Interviewer: The target is a Dabb family protein from Actinomycetes: MFRHVVMFKLVETTTAVQKEALLAGLSRLPGQINQIRSFSVGLDARLAEGNFDVVVMVDFDTADDYVDYAAHPAHREFVTNCVLPVLATRSAVQYAFDR

The starting nanobody, numbered sequentially: QVQLVESGGGSVQAGGSLRLSCVASGDINDNWIRGWFRQAPGKEREGVAALFPSEGFTYYADSVKGRFTVSLDNAKNTVYLQMNSLKPEDTALYYCAARPFERRLNTLRVDERYWGQGTQVTVSA

Designer: Every structure and binding outcome here is computed rather than measured.

Interviewer: How do the binder substitutions Tyr59 to Glu and Arg113 to His affect binding?

Designer: Predicted binding suffers. Tyr59 rests against target Gln32, and Arg113 hydrogen-bonds to the backbone of target Pro30 and Asn34. The variant has no reliable pose, and either substitution could be responsible.

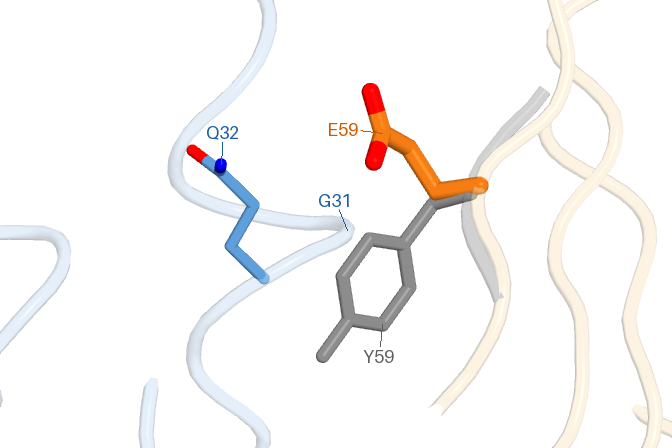
Tyr59 to Glu, overlaid on the parent's pose near Gly31 and Gln32, with the old side chain gray, the new orange and the target blue. The close-ups each come from a single predicted structure, whose polar contacts are dashed; a bond that most other predictions lack is treated as absent in the text.

Interviewer: What's the outcome of Phe52 to Glu with Leu108 to Phe?

Designer: A large predicted reduction, with no dependable pose. Phe52 contacts target Gly31, while Leu108 nestles among target Leu26, Ser27, Phe39 and Val41. Added charge or bulk might disrupt this packing.

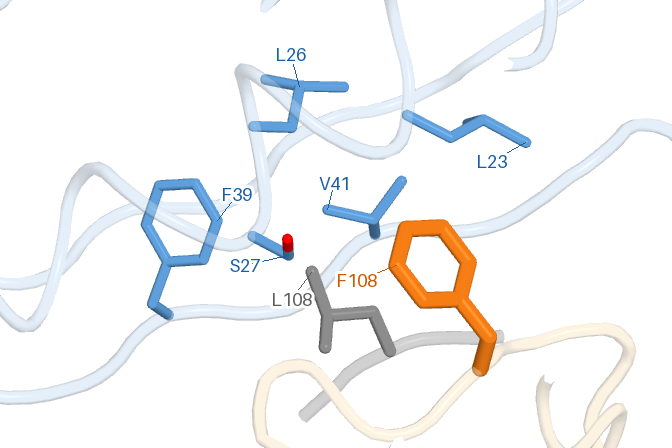
Leu108 to Phe near target Leu26, Ser27, Phe39 and Val41.

Interviewer: Do Phe57 to Tyr and Asp111 to Glu enhance binding?

Designer: No, it is essentially unaltered in the prediction. Tyrosine keeps the ring against target Arg28 and adds a hydrogen bond to target Gln32, without evident benefit. Either acid at 111 only grazes the target.

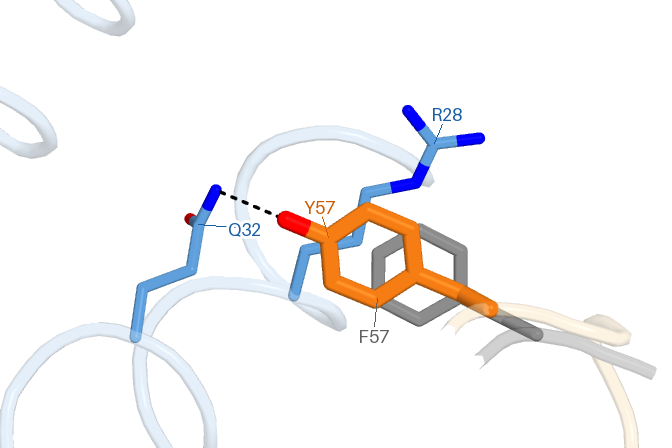
Phe57 to Tyr near target Arg28 and Gln32.

Interviewer: Is binding diminished by Tyr59 to Trp with Phe101 to Ile?

Designer: No, predicted binding is greatly enhanced, and this becomes the parent sequence. Tryptophan offers target Gln32 a broader ring, while isoleucine, like phenylalanine, only skims target Ser27. Binder Ile33 gains packing on target Pro30 and Gly31, though other contacts disappear. Neither substitution can claim the credit alone.

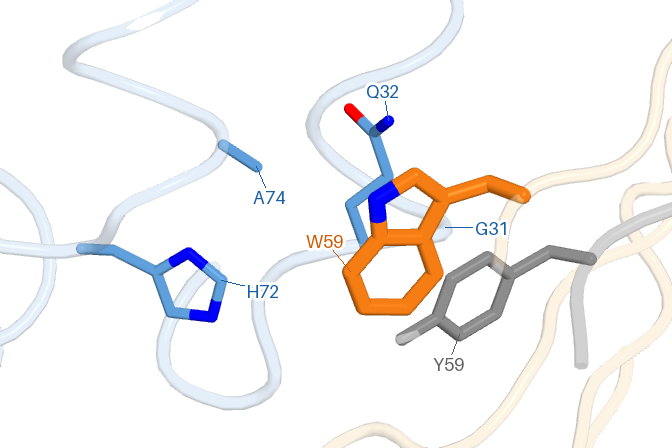
Tyr59 to Trp near target Gln32, His72 and Ala74.

Interviewer: Is Arg113 to Trp positive, negative or null for affinity?

Designer: Strongly negative, by prediction. Arginine hydrogen-bonds to the backbone of target Pro30, Ile33 and Asn34, whereas tryptophan merely leans on target Gly31. A ring apparently cannot replace arginine's several hydrogen-bond donors.

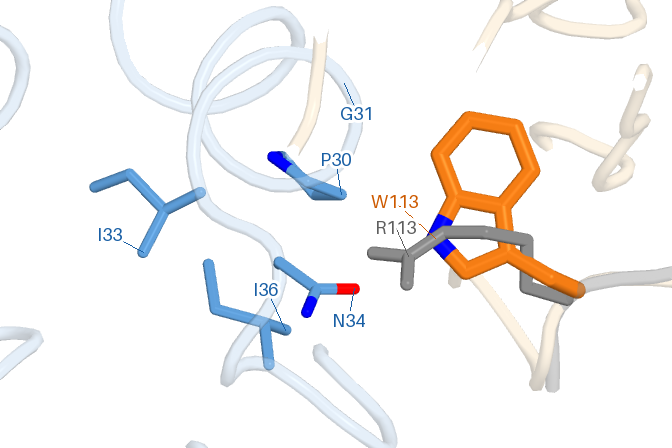
Arg113 to Trp near target Pro30, Gly31, Ile33 and Asn34.

Interviewer: If we take Ala50 to Val, would binding suffer?

Designer: Yes, it is expected to. Valine packs against target Gly31, which alanine hardly reaches, but binder Ile33 loses target Pro30. The extra bulk may displace a useful neighbor.

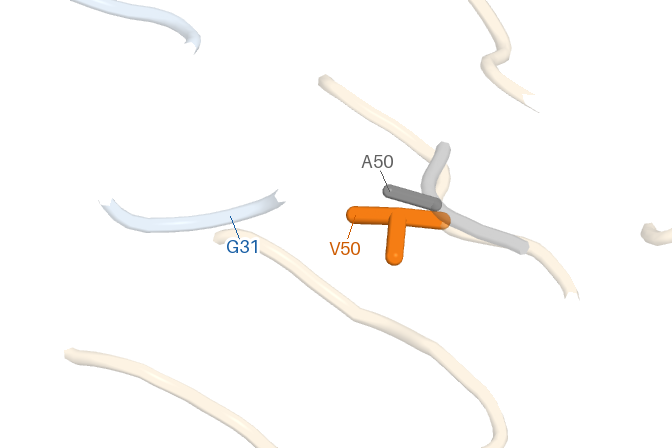
Ala50 to Val near target Gly31.

Interviewer: Characterise the effect of Leu108 to Arg with Arg109 to Leu.

Designer: Very unfavorable: predicted binding falls, and no credible pose emerges. Arg109 has little target contact, but Leu108 sits against target Phe39 and Val41. That greasy patch probably resists a charge, though the pairing leaves this uncertain.

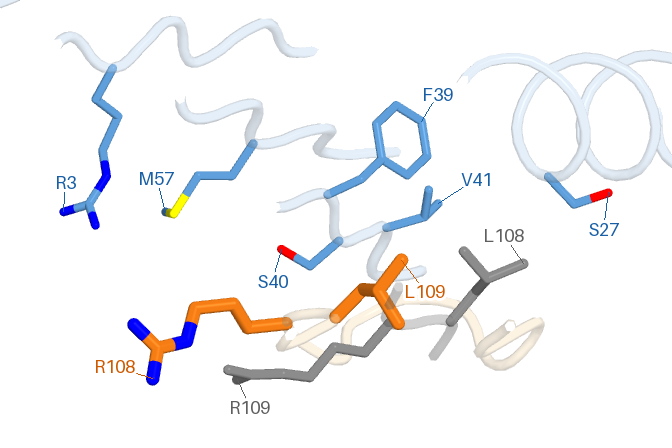
Leu108 to Arg and Arg109 to Leu, overlaid on the parent's pose near target Phe39, Ser40 and Val41.

Interviewer: What's the outcome of Glu55 to Ser?

Designer: A predicted reduction. Glutamate forms a salt bridge with target Arg28 and a hydrogen bond with target Ser27. Serine keeps neither, presumably lacking both the reach and the charge.

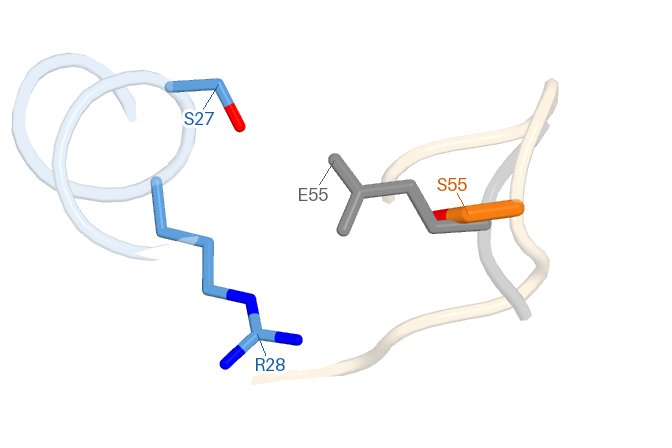
Glu55 to Ser near target Ser27 and Arg28.

Interviewer: Does Leu108 to Ile enhance binding?

Designer: Yes, predicted binding improves, and this becomes the parent sequence. Isoleucine gives up target Phe39 but retains packing on Ser27 and Val41, plus the backbone bond to Val41. Its branching near the backbone may suit this strand-like pairing. Binder Arg103 also regains a salt bridge with target Glu20.

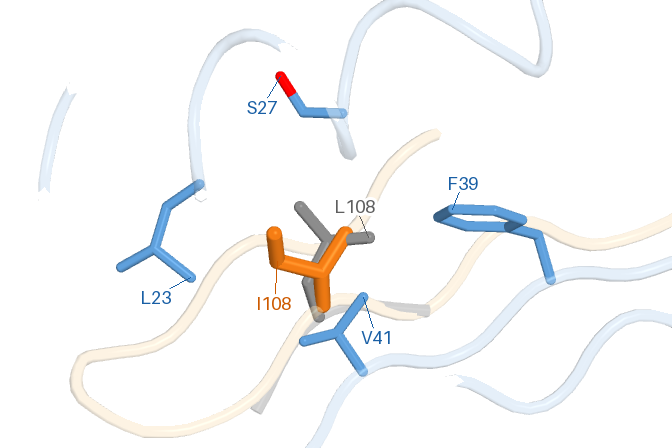
Leu108 to Ile near target Ser27, Phe39 and Val41.

Interviewer: Is binding diminished by Phe52 to Trp?

Designer: Yes, sharply, the prediction says. Phenylalanine now lies against target Arg28. Tryptophan also reaches target Ser27, but binder Glu55 loses its salt bridge and binder Ile33 loses target Pro30, suggesting crowding.

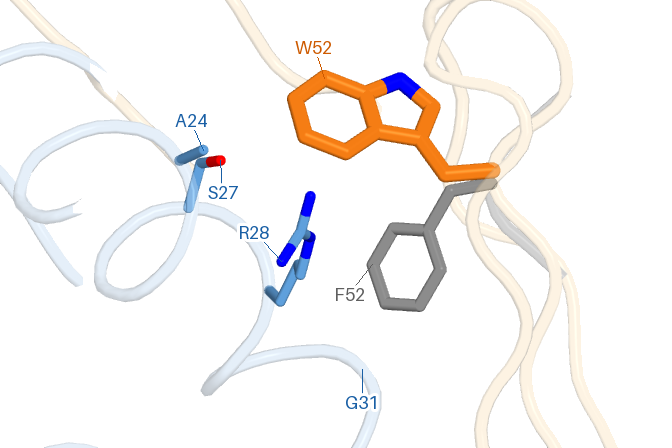
Phe52 to Trp near target Ser27, Arg28 and Gly31.

Interviewer: How do Ile28 to Val and Pro100 to Lys rate for affinity?

Designer: Positive, by prediction, and both enter the parent sequence. Neither position holds a lasting target contact before or after, so any effect is probably indirect. Binder Arg103 trades target Glu20 for a hydrogen bond to Ser27, and binder Asn106 packs against target Leu43.

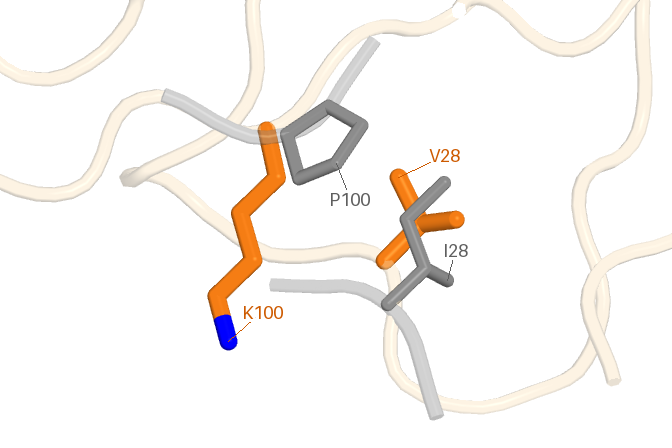
Ile28 to Val and Pro100 to Lys, with no target residue close enough to draw.

Interviewer: With Val110 to Lys, would binding suffer?

Designer: Yes, predicted binding suffers badly, leaving no trustworthy pose. Valine packs against target Pro30 and Phe39 and pairs with the Phe39 backbone. A long, charged side chain likely fits poorly in that nonpolar spot.

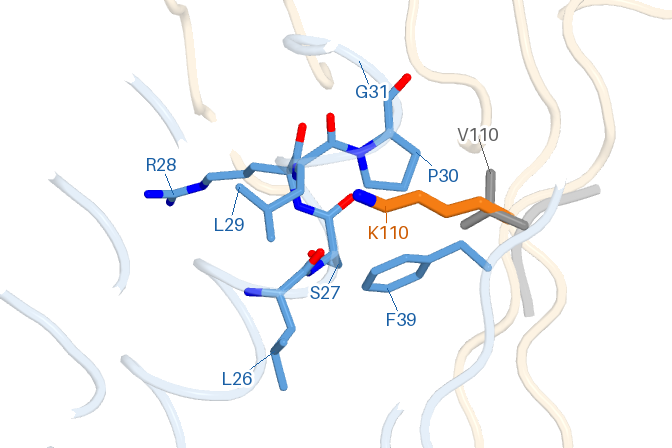
Val110 to Lys, overlaid on the parent's pose near target Pro30 and Phe39.

Interviewer: What effect do Ala50 to Pro and Arg99 to Lys have?

Designer: An unfavorable one on predicted binding. Proline presses against target Gly31 and Gln32. Arginine bonds to the backbone of target Pro30, Ile36 and Arg37, while lysine keeps only Pro30. Binder Arg113's backbone partners shift too. Either substitution could contribute.

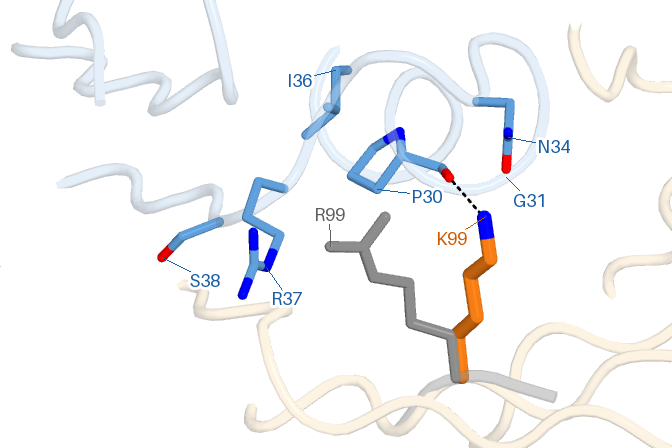
Arg99 to Lys near target Pro30, Ile36 and Arg37.

Interviewer: What's the outcome of Arg99 to Phe?

Designer: No meaningful predicted shift, so the parent sequence stays. Phenylalanine forfeits the backbone bonds but packs on target Pro30 and Gly31, while binder Glu44, Arg45 and Asp111 gain hydrogen bonds. These may compensate, so arginine appears replaceable here.

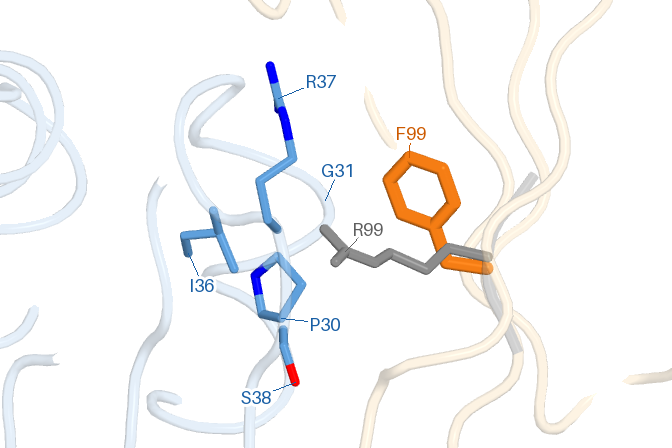
Arg99 to Phe near target Pro30, Gly31 and Ile36.

Interviewer: Does Ile101 to Phe enhance binding?

Designer: No, predicted binding is greatly diminished. The restored ring packs on target Ser27, but binder Glu55 loses its salt bridge and binder Ile33 loses target Gly31. This suggests the smaller isoleucine contributed to the earlier gain alongside Trp59.

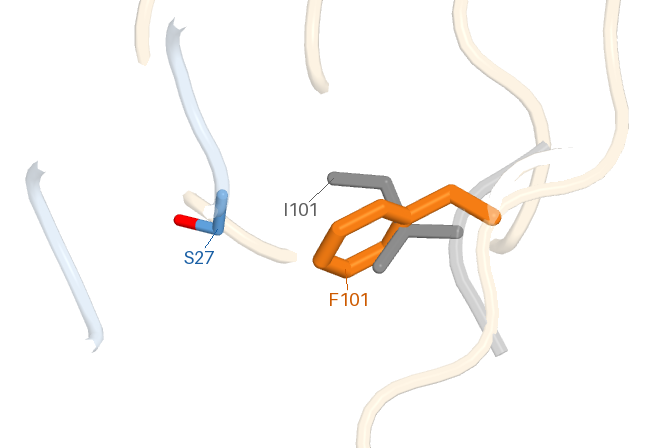
Ile101 to Phe near target Ser27.

Interviewer: Is binding diminished by Phe57 to Tyr with Thr107 to Pro?

Designer: Yes, by a large predicted margin. Tyrosine still contacts target Arg28, and proline, like threonine, only brushes the target strand. However, binder Asn106 loses its backbone bond to target Leu43. Since Tyr57 seemed tolerated earlier, proline distorting the backbone is the likelier cause.

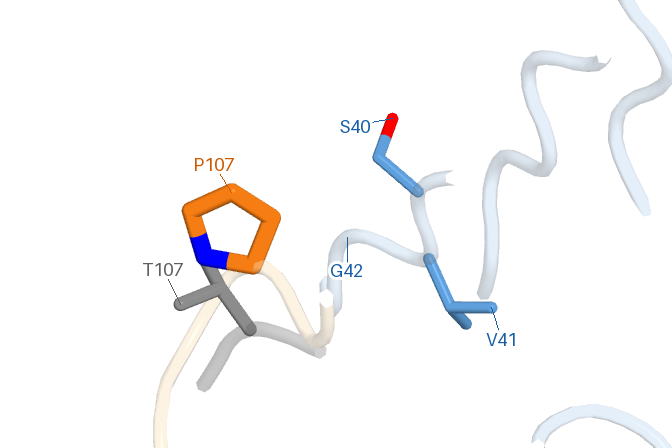
Thr107 to Pro near target Ser40, Val41 and Gly42.

Interviewer: How do Phe52 to Ser and Arg109 to Ser rate for affinity?

Designer: Strongly negative, by prediction. Position 52 no longer touches target Arg28, and binder Glu55's salt bridge to it disappears. Position 109 stays peripheral, so I suspect the missing ring, without being able to separate the two.

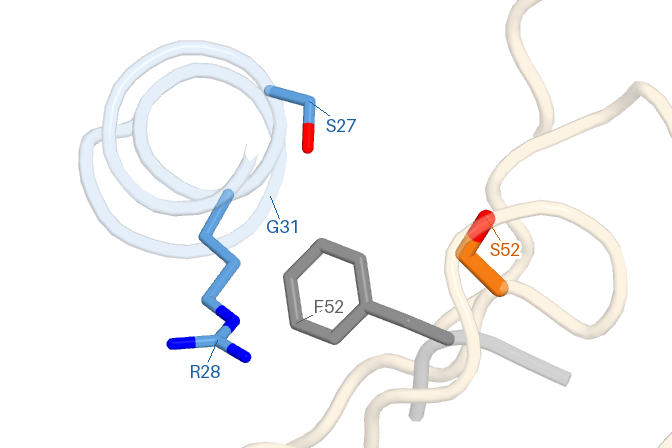
Phe52 to Ser near target Ser27, Arg28 and Gly31.

Interviewer: Which design is best overall?

Designer: The one carrying Val28, Trp59, Lys100, Ile101 and Ile108, predicted to bind far better than the start: QVQLVESGGGSVQAGGSLRLSCVASGDVNDNWIRGWFRQAPGKEREGVAALFPSEGFTWYADSVKGRFTVSLDNAKNTVYLQMNSLKPEDTALYYCAARKIERRLNTIRVDERYWGQGTQVTVSA

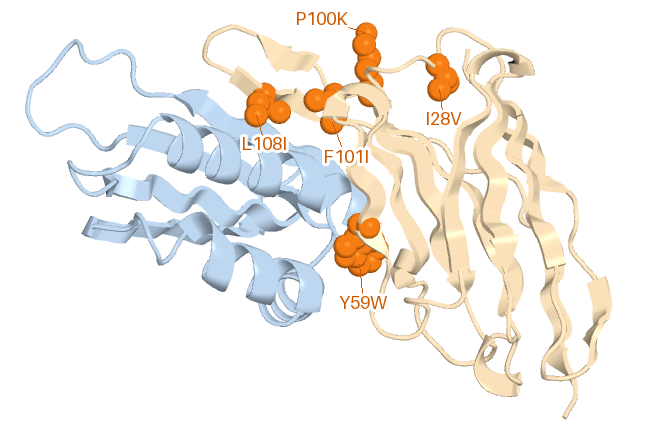
The final complex, with the target pale blue, the binder pale orange and side chains that differ from the start as orange spheres.

Interviewer: What does this target want from a binder?

Designer: The predictions favor a CDR3 whose Asn106, Ile108 and Val110 pair backbones with target Leu43, Val41 and Phe39, with compact, branched hydrophobic side chains at 108 and 110. They favor binder Arg113 bonding to the target backbone at Pro30, Ile33 and Asn34, while binder position 99 accepts arginine or phenylalanine.

In CDR2, they favor Phe52, an aromatic ring at 57 and acidic Glu55 around target Arg28, with Trp59 against target Gln32 and His72, although that tryptophan never appears as a lone substitution.

They disfavor extra bulk at binder positions 50, 52 and 101, where new contacts come at their neighbors' expense, and positive charge at 110. Paired substitutions also caution against charge or a ring at 108, proline at 107 and losing the ring at 52.